# Mutating a minibinder against endoribonuclease YbeY

The target was endoribonuclease YbeY from an Omnitrophica bacterium.

Target sequence: MNKIKIKNLQKKVKINRQKLKALALKVLKHRDVDGVEVSILLVDDVLITQLNEKYLRRPYPTDVLAFRMADGEFSRLHPELLGDVIISLETARSRAREMKRTSIAEAQLYLVHGILHLLGYSDKTQKGFLSMQKIEKEILGGDA

Starting minibinder sequence: MKGLKERFKGKSDLETLDGFIELAKKYPKEEVIKAAVEYATEEFDDVTARIFLSILIHFLKKQQ

The predicted pose of the binder on its target:
Amino acid sequence: MNKIKIKNLQKKVKINRQKLKALALKVLKHRDVDGVEVSILLVDDVLITQLNEKYLRRPYPTDVLAFRMADGEFSRLHPELLGDVIISLETARSRAREMKRTSIAEAQLYLVHGILHLLGYSDKTQKGFLSMQKIEKEILGGDA
Amino acid sequence: MKGLKERFKGKSDLETLDGFIELAKKYPKEEVIKAAVEYATEEFDDVTARIFLSILIHFLKKQQ
């Protein structure tokens, strides 16, 4: 059984957290993963920018952050903790307006993308990008 | 590294995170991480605790 825990730290964008939870479980099932836990934090642009700039120094614009827990002594004591996904719902709303889709559809894309990173996928190469895009479409394709 | 509850009383989560980062300048990183696990488990809800620790561990590993 997989566990999804969600905490919402922003009030600017209304979102159905249970829909995000169901999607996260669907991603793990689609990738044949069982017995793991994922934590999801929903934030605004201020907080995600602070986290990225101050602590993480990711080399690209940040609308989602994903942290694998699989390395080190902490992960050995807690092997069920797959990792964490942090999503800016403000960025999701802004991007959704640009792409003429709903905020929930954009946030769902960020969530699927983040979980794939937790599972070891990378979009740093063209092959990796296309692989992730294909999986994202398979999971989300009927919900566009 | 005693009195951490009192040391961080009234601090925001990010101020507390910065505090553990500063402690890692004085104490071995493994000891700081252990103390942070105990603190976060006691003082935060599950999601906050996990993300707090993930960021701390990630930051401290990158400094090596």

All structures and binding outcomes described here were predicted computationally, not measured.

## p.Ile21Val

The mutation p.Ile21Val, in binder helix 2, decreased predicted affinity relative to the starting design, which remained the current lead. Ile21 had rested against target Tyr55. Valine is one carbon smaller and may have reached the ring less well, but the mutant could not be placed reliably on the target, so its contacts were unknown.

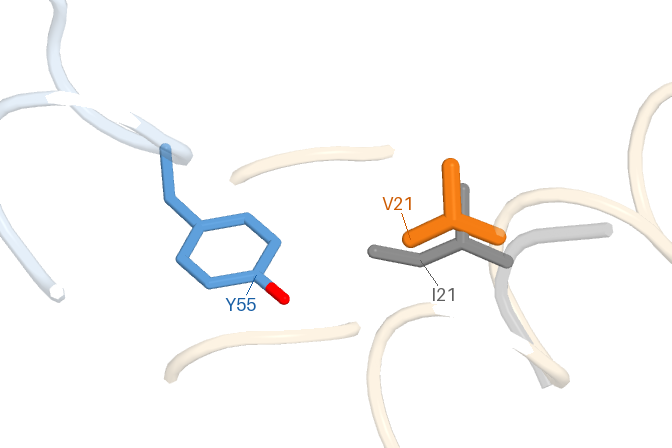
Binder p.Ile21Val beside target Tyr55, with the old side chain in gray, the new one in orange and the target residue in blue. These views use one predicted model apiece and draw its polar contacts as dashes; a bond that most other predictions lack is treated as absent in the text.

## p.Leu14Ser

Also in helix 2, p.Leu14Ser was predicted to be very harmful and was dropped. Leu14 had lain against target Gln50, whereas the mutant had no dependable binding position. A small, polar serine probably could not replace the surface that leucine had buried.

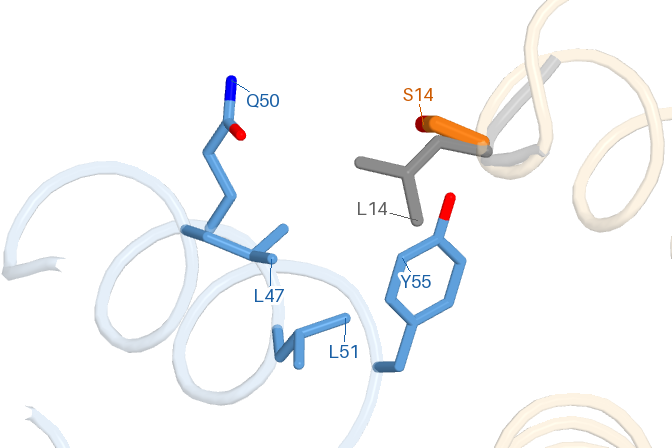
Binder p.Leu14Ser, overlaid on the earlier design's pose, with target Leu47, Gln50, Leu51 and Tyr55.

## p.Asp45Ser

Predicted affinity decreased with p.Asp45Ser, in the binder loop before helix 4, and aspartate stayed. Asp45 had packed against target Lys7 and formed a salt bridge with it. The mutant's placement was uncertain, but serine has no charge, so losing that pairing was a plausible cause.

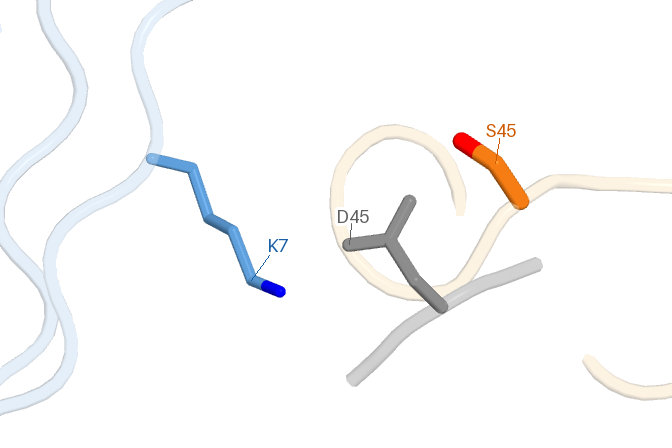
Binder p.Asp45Ser next to target Lys7.

## p.Lys62Met

Near the end of binder helix 4, p.Lys62Met was predicted to be harmless but offered no gain, and it was not kept. Lys62 had donated a hydrogen bond to the backbone of target Leu56. Methionine only grazed target Leu56 and Arg57, and binder Arg50 stopped packing against target Glu37. The hydrogen bond therefore seemed to contribute little.

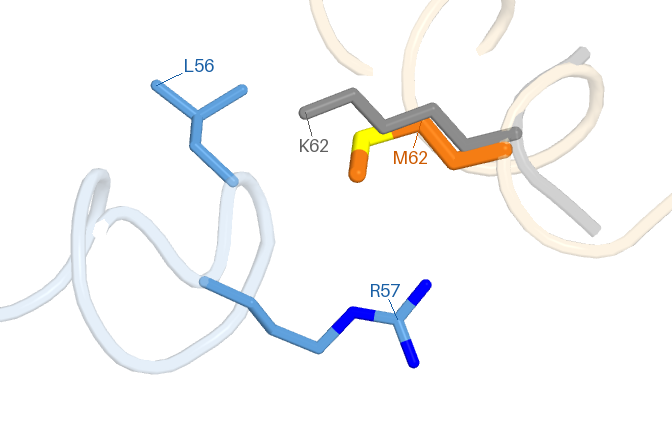
Binder p.Lys62Met with target Leu56 and Arg57.

## p.Val47Tyr

The p.Val47Tyr mutant showed a large decrease in predicted affinity and was discarded. Val47, early in binder helix 4, had nestled against Lys5, Lys7 and Ser39 on the target's strands. No trustworthy complex emerged with tyrosine, whose ring may have been too large for that space.

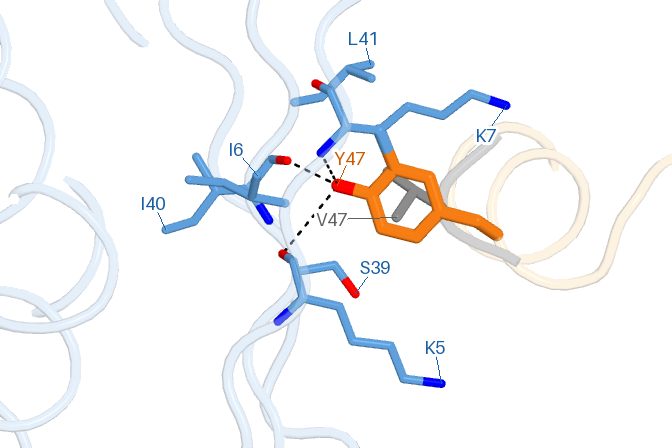
Binder p.Val47Tyr among target Lys5, Ile6, Lys7, Ser39, Ile40 and Leu41.

## p.Leu14Trp + p.Val47Ala

Together, p.Leu14Trp + p.Val47Ala were predicted to be very harmful, and neither was kept. Binder Leu14 had touched target Gln50, and binder Val47 had touched target Lys5, Lys7 and Ser39. Tryptophan may have crowded the first site, or alanine may have underfilled the second. With both changed and no reliable model of the complex, their effects could not be separated.

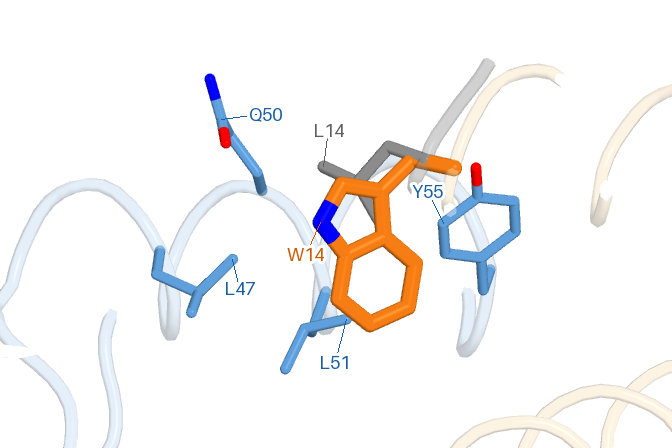
Binder p.Leu14Trp with target Leu47, Gln50, Leu51 and Tyr55.

## p.Leu17Phe

Predicted affinity decreased sharply with p.Leu17Phe in binder helix 2, so the current lead stood. Leu17 had packed against target Tyr55, while the phenylalanine's contacts could not be established. Both side chains are hydrophobic, which suggested that the trouble lay in the size or shape of the rigid ring.

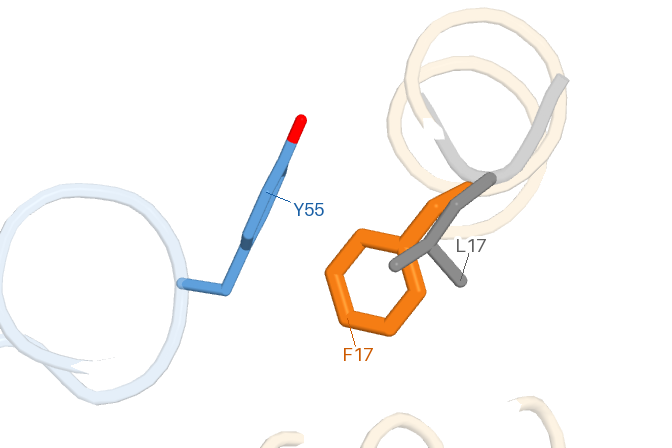
Binder p.Leu17Phe beside target Tyr55.

## p.Ile51Leu

In binder helix 4, p.Ile51Leu was predicted to be harmful and was set aside. Ile51 had sat against Leu41, Asp84 and Ile86 on the target's strands, and the mutant gave no convincing bound arrangement. Leucine matches isoleucine in size but branches farther from the backbone, so the position of the branch may have mattered.

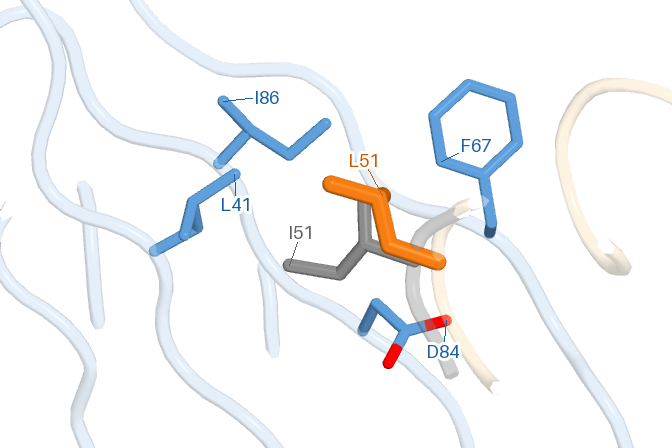
Binder p.Ile51Leu with target Leu41, Phe67, Asp84 and Ile86.

## p.Ile51Val + p.Ile55Leu

The helix 4 pair p.Ile51Val + p.Ile55Leu increased predicted affinity, and this mutant became the current lead. Binder Val51 still met target Leu41 and Asp84 but no longer reached Ile86. Binder Leu55 stayed against target Leu51 and Phe67 while losing target Tyr55.

Lost contacts alone did not explain the gain. Valine preserves isoleucine's branching at the beta carbon, and the pair may have seated the helix more comfortably, but neither mutation could be credited on its own.

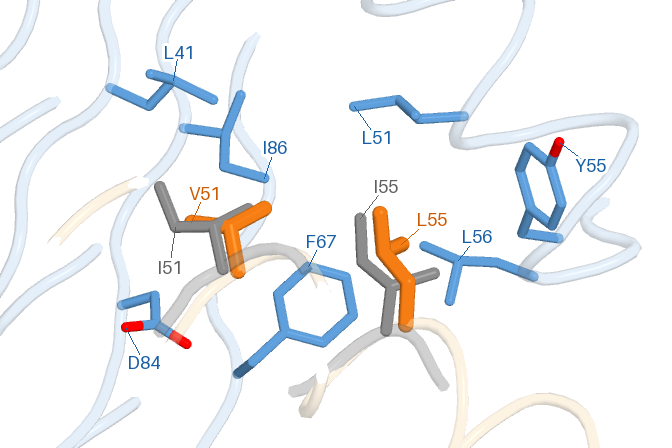
Binder p.Ile51Val + p.Ile55Leu with target residues including Leu41, Leu51, Tyr55, Phe67, Asp84 and Ile86.

## p.Lys34Tyr

Predicted affinity was essentially unchanged by p.Lys34Tyr in binder helix 3, and it was not adopted. Neither side chain engaged the target consistently. Elsewhere, binder Ile33 replaced Val37 and Leu53 against target Phe74, binder Leu14 regained target Gln50, and binder Lys61 hydrogen-bonded to the backbone of target Asp71. These shifts brought no evident net benefit.

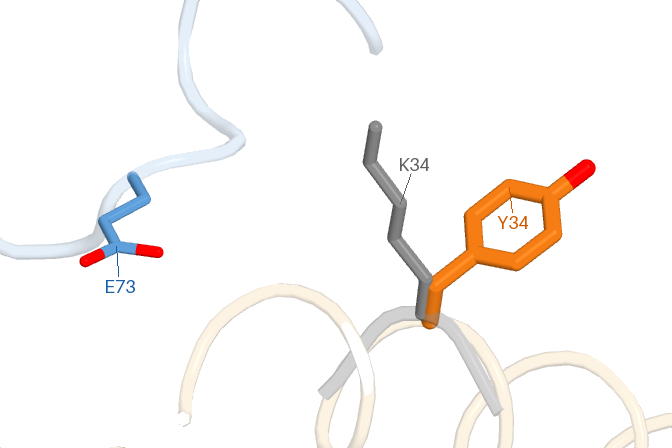
Binder p.Lys34Tyr near target Glu73.

## p.Arg50Asn

The helix 4 mutation p.Arg50Asn was predicted to be helpful and joined the current lead. Arg50 had formed a salt bridge with target Glu37 and leaned on target Leu81 and Asp84, but its positive charge also lay close to that of target Lys5. Asn50 hydrogen-bonded to target Glu37 and Ser39 and still touched Leu81, while binder Ile57 gained contact with target Phe74.

A neutral amide probably suited this patch of mixed charge because it could make hydrogen bonds without repelling the lysine.

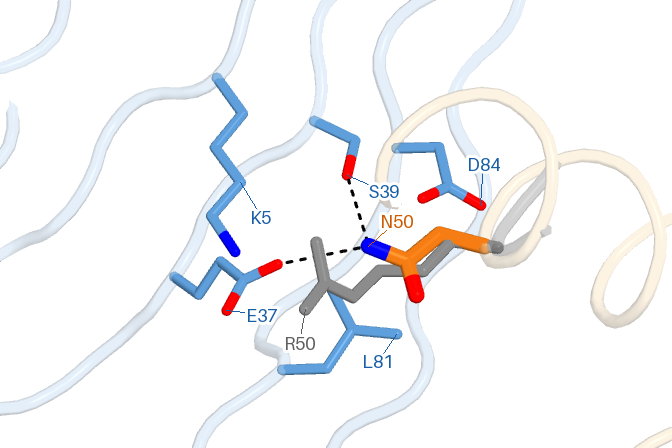
Binder p.Arg50Asn among target Lys5, Glu37, Ser39, Leu81 and Asp84.

## p.Thr16Val

With p.Thr16Val in binder helix 2, predicted affinity held about level, and the current lead was retained. Neither threonine nor valine made a lasting target contact, so exchanging a hydroxyl for a methyl group presumably mattered little to the interface.

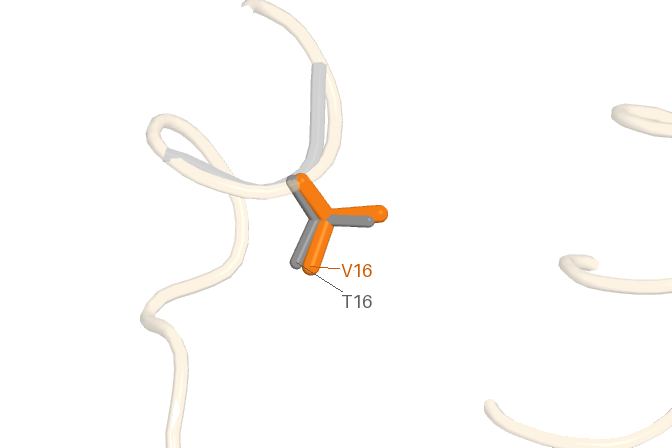
Binder p.Thr16Val, with no target residue close enough to be drawn.

## p.Gln64Arg

At the binder's C-terminus, p.Gln64Arg was predicted to be neither helpful nor harmful and was left out. Like glutamine before it, arginine found no stable partner on the target, which probably explained why the added charge made little difference.

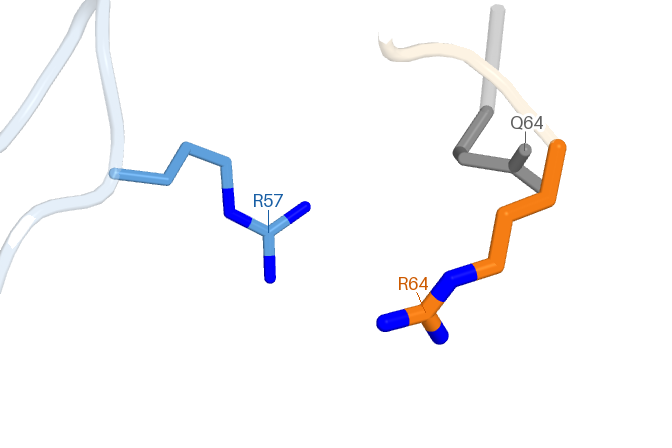
Binder p.Gln64Arg near target Arg57.

## p.Leu17Gln

A steep decrease in predicted affinity followed p.Leu17Gln, and leucine was retained in helix 2. Glutamine still packed against target Tyr55 and even added a hydrogen bond to it. Binder Leu55 also gained contact with that tyrosine, but binder Ile21 lost it, and binder Lys62 lost its hydrogen bond to the backbone of target Leu56.

A polar amide may have unsettled the hydrophobic packing around the ring. Taken with the phenylalanine mutant, this suggested that position 17 needed both leucine's shape and its nonpolar character.

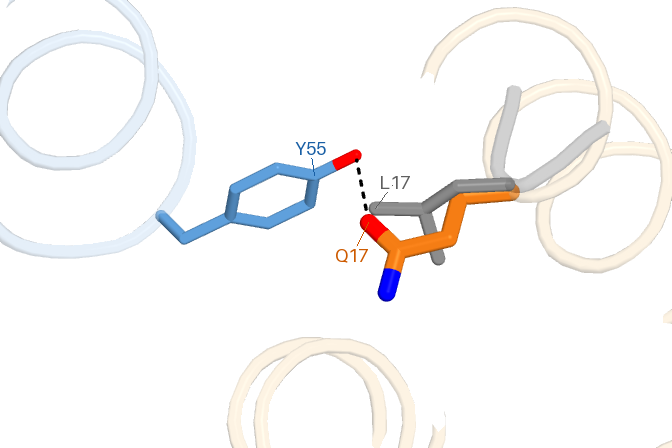
Binder p.Leu17Gln beside target Tyr55.

## p.Asp46Ser

At the start of binder helix 4, p.Asp46Ser was predicted to be harmless, though it did not displace the current lead. Aspartate's packing and salt bridge with target Lys5 gave way to a hydrogen bond from serine, and binder Asp18 gained packing against target Tyr55. These contacts may have offset the lost charge pair, unlike at position 45.

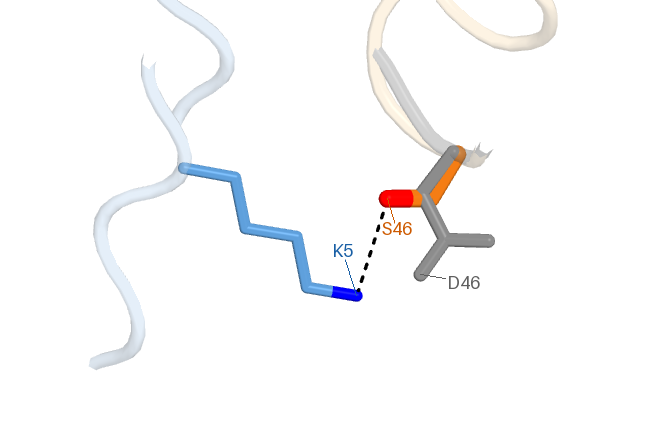
Binder p.Asp46Ser next to target Lys5.

## p.Asp45Gln + p.Val47Gln

The combination p.Asp45Gln + p.Val47Gln greatly decreased predicted affinity and was rejected. In the current lead, Asp45 had paired with target Lys7, and Val47 had fitted against target Lys5, Ile6, Lys7 and Leu41. The mutant's binding position was unresolved. The lost charge, the longer polar side chain at position 47, or both could have been responsible.

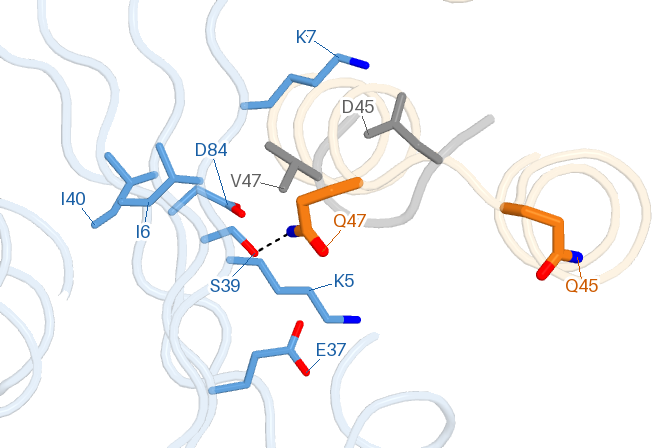
Binder p.Asp45Gln + p.Val47Gln with target residues including Lys5, Ile6, Lys7 and Ser39.

## p.Val37Ala

In binder helix 3, p.Val37Ala increased predicted affinity and was carried forward. Valine had only brushed target Leu77, and alanine did the same. The new contacts arose elsewhere, between binder Glu30 and target Phe74 and between binder Leu53 and target Leu77. The smaller side chain may have let this target loop settle closer to the binder.

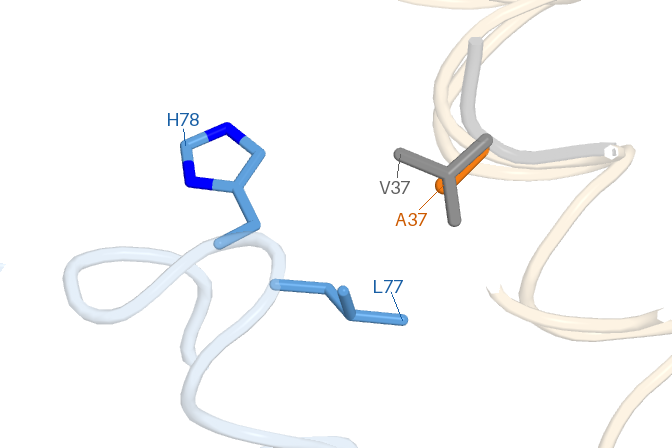
Binder p.Val37Ala near target Leu77 and His78.

## The final design: p.Val37Ala + p.Arg50Asn + p.Ile51Val + p.Ile55Leu

The best design overall carried these four mutations. Its predicted affinity was far higher than that of the starting design, and its interface was modelled with confidence.

Final minibinder sequence: MKGLKERFKGKSDLETLDGFIELAKKYPKEEVIKAAAEYATEEFDDVTANVFLSLLIHFLKKQQ

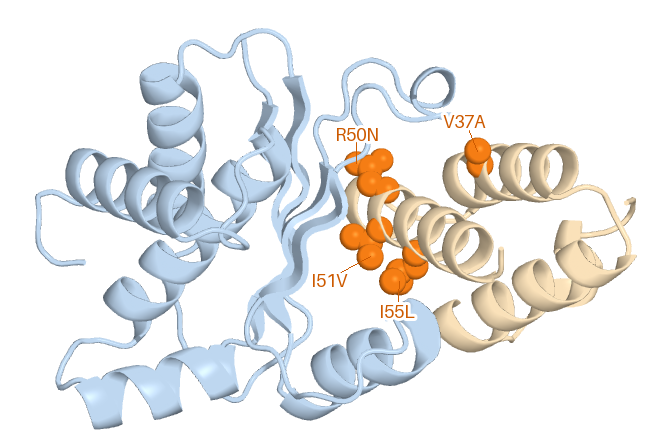
The whole final complex, with the target in pale blue, the binder in pale orange and the side chains that differ from the start as orange spheres.

## What the predictions favored against YbeY

Binder helix 4 carried much of the modelled interface. Against the target's strands, the predictions favored compact hydrophobic side chains: valine at binder position 47, and valine at 51 together with leucine at 55. At binder position 50, a neutral hydrogen-bonding asparagine was preferred to arginine. In helix 3, a small alanine at 37 suited the target loop bearing Phe74 and Leu77.

Helix 2 covered target Gln50 and Tyr55 with aliphatic side chains, and binder Leu14, Leu17 and Ile21 outperformed every replacement tried. A negative charge at binder position 45, facing target Lys7, was also favored, whereas the charges at binder positions 46 and 62 appeared dispensable. In the final model, binder Asp18 paired with target Lys54, and binder Thr48 and Ser54 hydrogen-bonded to target Lys7 and Asp84 respectively, but their importance was untested.

The predictions argued against serine at binder position 14 or 45, an aromatic or polar side chain at 17, a shorter one at 21, a bulky one at 47 and leucine at 51. The changes tried at positions 16, 34 and 64, which lacked persistent target contacts, offered no predicted gain.